User: The target is fungal homoserine kinase: MPRKFEIKVPASSANIGPGYDVMGVSLSLYLKLNVDIDSAYAHPNDTNDTDAVERAKAINADPNNCRLEYTPSSEGYGQVPLSTDSNLITRTALYVLRCHNIRTFPIGTLITIDNPIPLGRGLGSSGAAVVAGVMLGNELGNLNLSKQRMLDFCLMIERHPDNITAAMIGGFCGSFLRDLTPQELERREIPLAEVLPEPSGGENTGVNPPLPPTDIGRHVKYNWNPKIKCISIIPNFELSTADSRSVLPKAYTTGDLVFNLQRLAVLTSAIGLDPPNPDLIYPAMQDRVHQPYRRTLVPGLTDILTSVTPKTNPGLLGICLSGAGPTILALATDNFEDIANELIAVFKKHNISCSWKLLSPAYDGATVENIA

The starting minibinder is: MSPEIERLQREIERLADENPELEYYFWIEIKSLFYRSERVPDDPEAIEEMERELRRLIRQMRLYLEAYRAFLRQ

Predicted complex (target, then binder):
Amino acid sequence: MPRKFEIKVPASSANIGPGYDVMGVSLSLYLKLNVDIDSAYAHPNDTNDTDAVERAKAINADPNNCRLEYTPSSEGYGQVPLSTDSNLITRTALYVLRCHNIRTFPIGTLITIDNPIPLGRGLGSSGAAVVAGVMLGNELGNLNLSKQRMLDFCLMIERHPDNITAAMIGGFCGSFLRDLTPQELERREIPLAEVLPEPSGGENTGVNPPLPPTDIGRHVKYNWNPKIKCISIIPNFELSTADSRSVLPKAYTTGDLVFNLQRLAVLTSAIGLDPPNPDLIYPAMQDRVHQPYRRTLVPGLTDILTSVTPKTNPGLLGICLSGAGPTILALATDNFEDIANELIAVFKKHNISCSWKLLSPAYDGATVENIA
Amino acid sequence: MSPEIERLQREIERLADENPELEYYFWIEIKSLFYRSERVPDDPEAIEEMERELRRLIRQMRLYLEAYRAFLRQ
């Protein structure tokens, strides 16, 4: 049966200062999947229609019945794989489908991706891709999964609940992973083997992965004052999550733990208050768990976190490293361009060029819109 | 618990210690497999099957370091 729909998944910024691995906010910058399904695309009637013939050729060359492409303006265009077995979005969708005994996409599947989310910059690109893949599998399989259930599938792939939860649910979220029960620990759970590229995982292994455990992530959605906007300063270099985690210590003092716990407790409420109080938010966005150690990876980070303040920049509320970085997230109510230019100037002293975006929380999270 | 199962568990712990993201990405698999390996029956076939499962997890963790990071960066 012919279908057309669009999946939209927001970017996200994790940690928001002291909330290392436990908080995230969705951002109004969207990964979009335009999905068009018609079995006639795989079997064109008019062999003189060169576009239809080439489209069918692409679909039929893919073992999962799909032509996958990105818009030329997409981040990572030409760099991300277009094989449905190697692409994170489509491989994640296949995982969801195979948990439900569906091995391939419908015959004649066309997917066009428009991805403005910078890769490797701390804006939740992989989390958005995983959420998009789960939503795609849900739609293609007509599984009618709730967002809560879809989070279980996401967490089998991307184990950081902060970005995943914010992208799926929307807004400003706190989250944690619960302990597994003895019954759950006895499962032979190998979900990554079906997602990973060959040789460890594989398409068409014939092995359907088990359904994920129920409600393995727990979350709450906090209030966010709608006057607070998100300035993202995006440096021209990437950081891998692995490198960004490798600089962190293996142990923390009690004093450093308490420092972060105090600020986390205040920040989750303070962001929701009206009017926003910069004398509360700015100090509550300070952190002793990850940002002090990541200074070696982000030139200018120390200057940014200490010298750009609500007093020097009216309208600014607080500043942090976005996720693993190198993107800087600044929360503000006014003077957005002036604040962005001040932050860019710090990076420029270190010979780093940046772009910037003014974003808002994406309160609805990930959505699907039927087109036809 | 067999000496080989203990050795394989230590190898998994070593990989996770040297590459902290591995424990994070494989936490459910590690917890499940360690829980089950402590309860394996004293039966040569069951012990051998557990050893195969532990070796498979080690292989998957190493493939993460070589391939899966790039996969997840998409």

Where does it sit?

Reply: Structures and outcomes alike are computed predictions, with nothing measured in a lab. The binder's central helices lie against target M156, R159, H160 and the stretch from L177 to L192, while its tail reaches target L88.

User: What does Y24I/E53Y/Q74T do?

Reply: It ranks worse than the start, with no reliable placement. Originally, binder Y24 rests on target R159 and H160, E53 pairs with target R188, and Q74 hydrogen-bonds to the target backbone at S86 and L88. Disturbing any of these could be responsible.

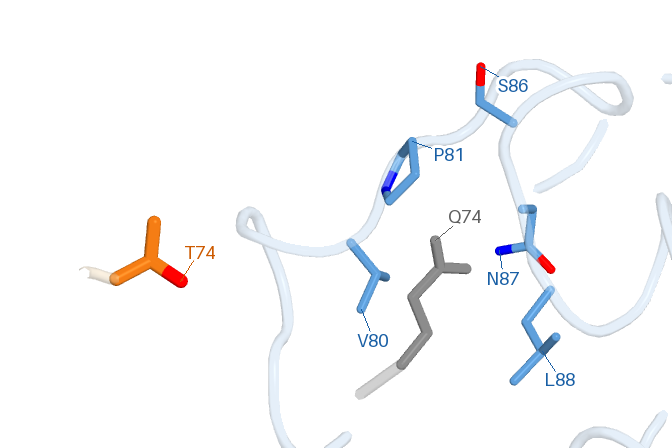
Q74T overlaid on the earlier pose near target S86 and L88, with the old side chain gray, the new orange and target residues blue. Dashes in these pictures mark polar contacts in a single prediction; only those that persist from model to model count as bonds in the text.

User: And Y25Q/S32T?

Reply: This candidate ranks better and becomes the running best. Binder Q25 keeps the backbone hydrogen bond to target R159. T32 trades serine's hydrogen bonds for packing against target L185 and R187, plausibly through its extra methyl. Binder E21 also engages target H160 and R245, and neither edit can take sole credit.

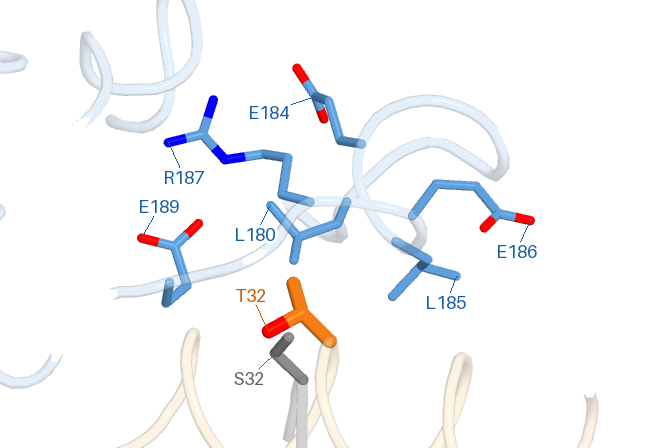
S32T beside target L185 and R187.

User: What about E29W/Y35V on top of that?

Reply: It ranks far worse, and its position is uncertain. The edits remove binder E29's salt bridge to target R159 and the ring lying against target L185 and E186. Either loss may matter.

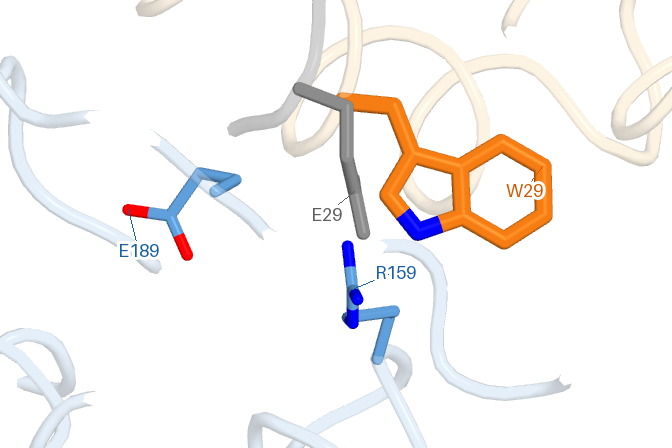
E29W overlaid on the earlier pose, with target R159 and E189.

User: W27L/Y68I?

Reply: The pair is predicted to weaken binding. Binder W27 covers target L177 and L180, whereas the smaller leucine only grazes R159 and L177. Although I68 finds target A242, the binder shifts and its R73 loses a salt bridge to target E238.

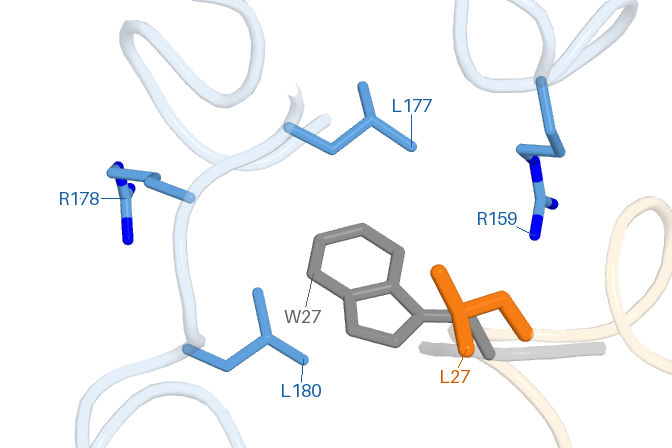
W27L with target R159, L177 and L180.

User: How does P20D/T32S fare?

Reply: It ranks far worse, without a dependable pose. Binder T32 loses its methyl beside target L185 and R187, though the start accommodates serine there. Binder P20 has no steady target contact, so any contribution might come from shaping its helix.

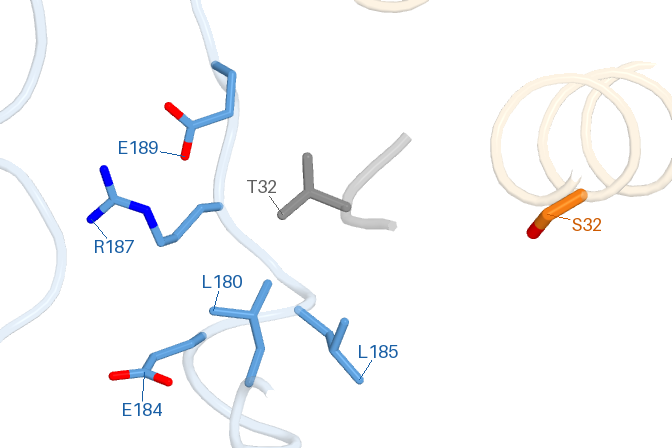
T32S overlaid on the earlier pose, near target L185 and R187.

User: E21K/R39I/R56S?

Reply: This is a far poorer predicted binder that cannot be placed reliably. Binder E21 hydrogen-bonds to target H160 and pairs with R245, which lysine would probably repel. R56S also removes a salt bridge to target E194, while binder R39 has no regular partner.

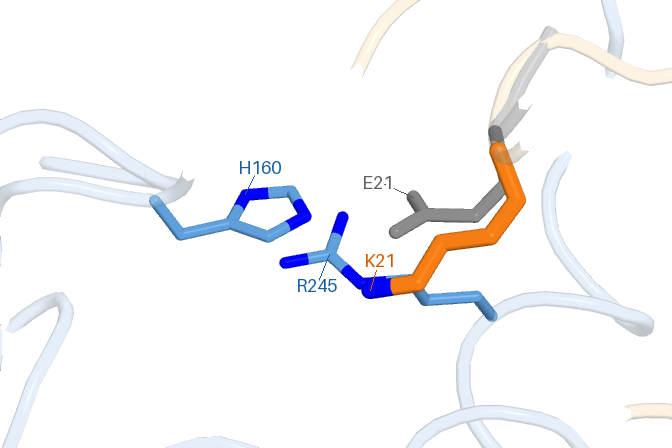
E21K overlaid on the earlier pose, with target H160 and R245.

User: What happens with N19D/Q74F?

Reply: It is predicted to strengthen binding and becomes the running best. Binder F74 gives up glutamine's hydrogen bonds but stays against target L88, a plausible match for a nonpolar ring. Binder F71 gains contact with target S240. Position 19 has no steady contact either way, though an indirect effect is possible.

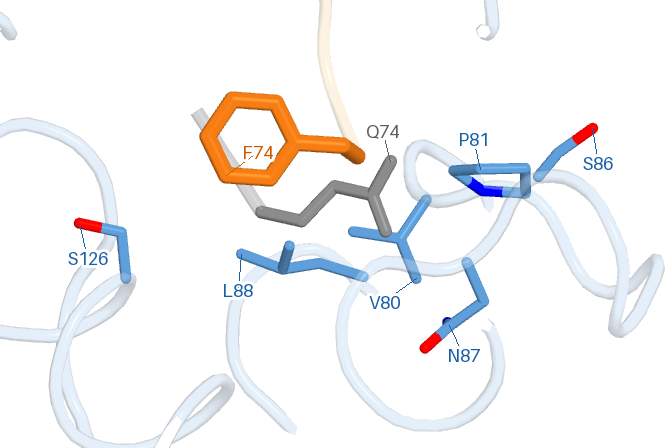
Q74F among target V80, N87, L88 and S126.

User: And D17Y/E29F?

Reply: That ranks worse. Binder Y17 keeps the backbone hydrogen bond to target K250 and adds packing, while F29 lies against target E189 and L192. The salt bridges from binder E29 to target R159 and binder R56 to target E194 disappear, and the new packing apparently fails to compensate.

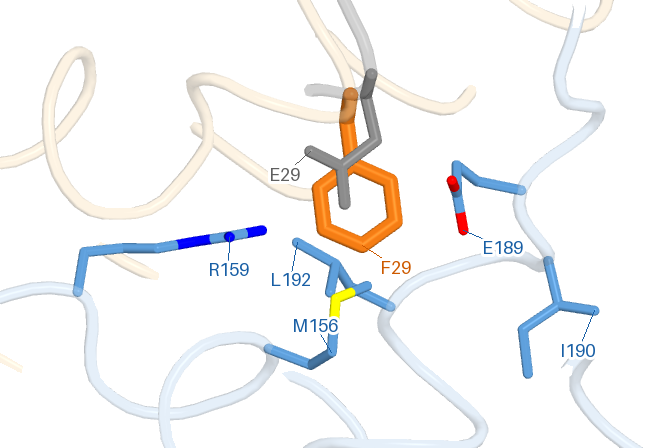
E29F with target R159, E189 and L192.

User: E49M/A67E?

Reply: The ranking is about level, so neither edit is kept. Binder M49 only brushes target R188, suggesting that glutamate's salt bridge there is dispensable. Position 67 stays at the fringe, near target S200.

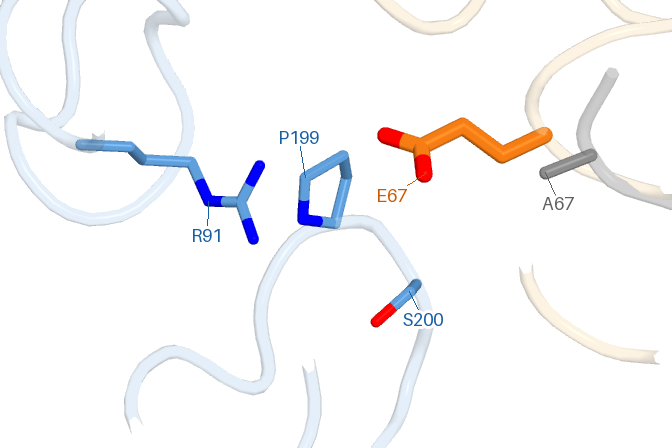
A67E near target P199 and S200.

User: What about R36I/E49R/F71Q?

Reply: It ranks far worse. Binder residue 36 moves from target E186 and R188 to R187, R49 loses the pairing with target R188, and Q71 still meets target S240. The pose shifts, drawing binder T32 off target L185, so the damage may be spread along the helix.

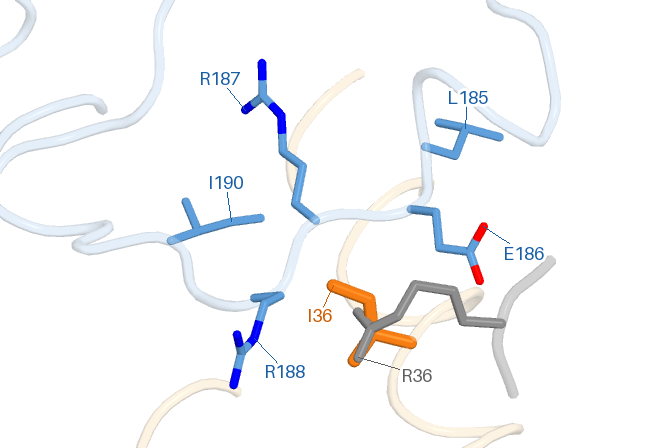
R36I beside target E186, R187 and R188.

User: I28F/Y68K?

Reply: This candidate is a poorer predicted binder. Binder F28 keeps isoleucine's partners, including target M156 and P213, and adds R187. However, binder E29 and T32 lose some packing, perhaps crowded by the ring. K68 also gives up tyrosine's contacts with target T241 and A242.

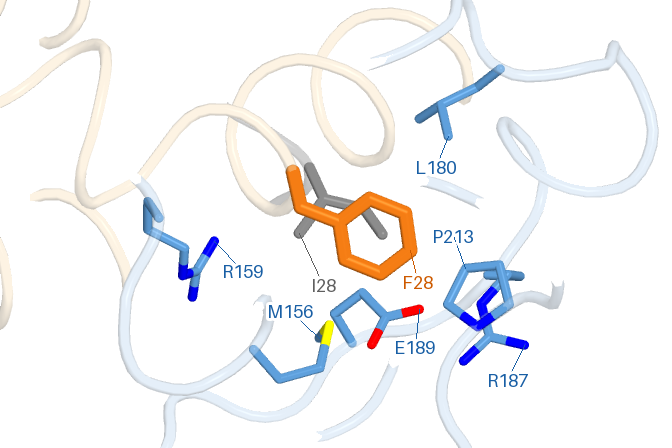
I28F among target M156, L180, R187 and P213.

User: How about W27Y/Y68L?

Reply: Binding is predicted to weaken. Binder Y27 hydrogen-bonds to the target backbone at R178 but loses tryptophan's packing against R159, L177 and L180. L68 keeps target A242 and loses T241. Both replacements of W27 suggest that this patch prefers a broad ring, although each comes with an edit at 68.

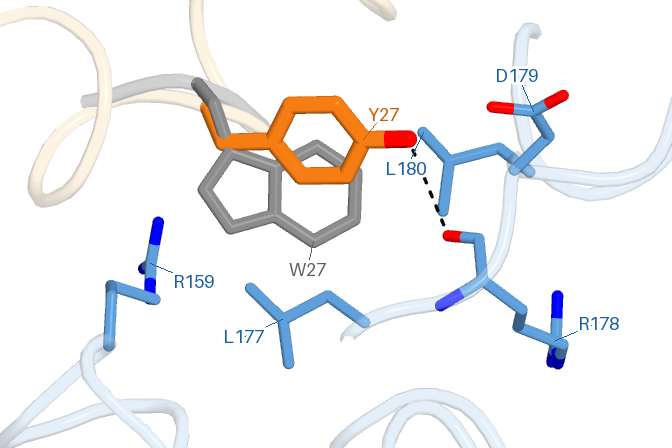
W27Y with target R159, L177, R178 and L180.

User: K31P/Q60D?

Reply: It ranks better and becomes the running best. Binder P31 settles against target L180, which lysine only skims, while D60 mostly withdraws from target P191. Binder E21, F26 and W27 gain packing against target H160, L192 and L155, respectively, although binder R56 loses target E194. Proline may reshape the helix helpfully, but its effect is not isolated.

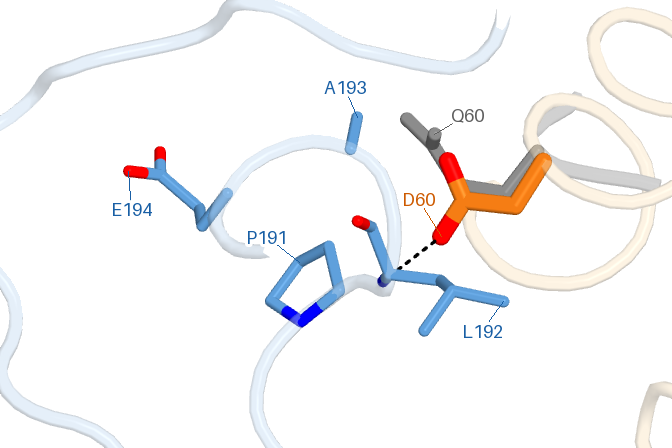
Q60D near target P191 and L192.

User: And Y24K/A67G/F71M?

Reply: This is a better predicted binder, and the edits are kept. Binder K24 exchanges tyrosine's broad packing for a salt bridge to target D21, while still touching H160. G67 loses target P199 and S200, and position 71 has no steady contact before or after. The new charge pair is a plausible cause, though the edits arrive together.

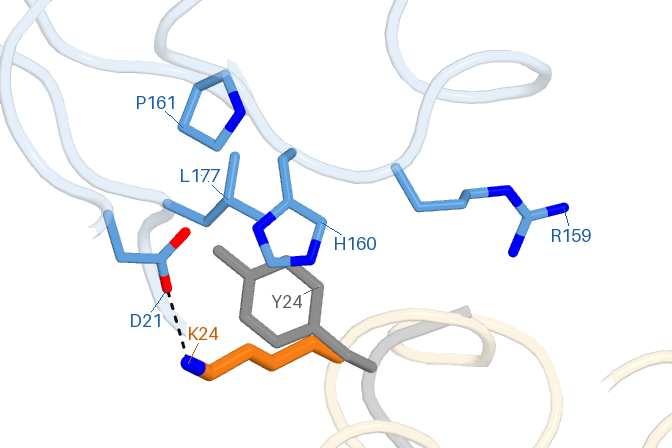
Y24K with target D21, R159 and H160.

User: Which design is best overall?

Reply: The one carrying N19D/Y24K/Y25Q/K31P/S32T/Q60D/A67G/F71M/Q74F, which ranks far better than the start and has a confidently predicted interface: MSPEIERLQREIERLADEDPELEKQFWIEIPTLFYRSERVPDDPEAIEEMERELRRLIRDMRLYLEGYRAMLRF

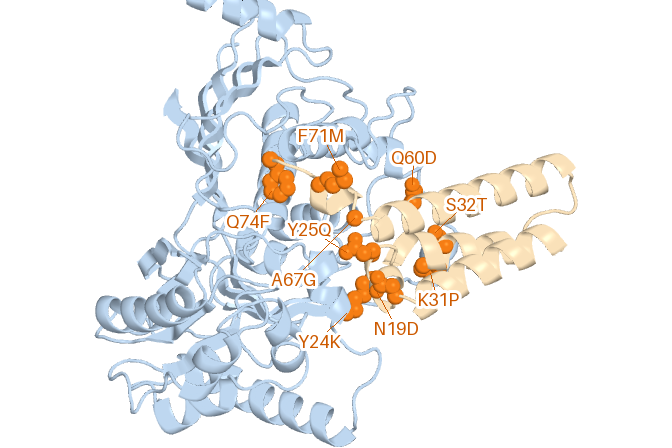
The final complex, with the target pale blue, the binder pale orange and side chains that differ from the start as orange spheres.

User: What does this target want from a binder?

Reply: The predictions favor a nonpolar center: tryptophan at binder 27 against target L155, L177 and L180, isoleucine at 28 against target M156, and compact P31 and T32 against target L180 and L185. Binder Y35 and R36 extend the contact to target E186, and phenylalanine at 74 sits among target L88, L119 and A129.

Around that center they favor complementary charges, with binder E21, K24 and E29 facing target R245, D21 and R159, respectively. The salt bridge from binder 49 appears optional.

They argue against shrinking binder W27, enlarging I28, putting aromatics at 29 or reversing the charge at 21. Since every candidate combines edits, each of these preferences remains an inference.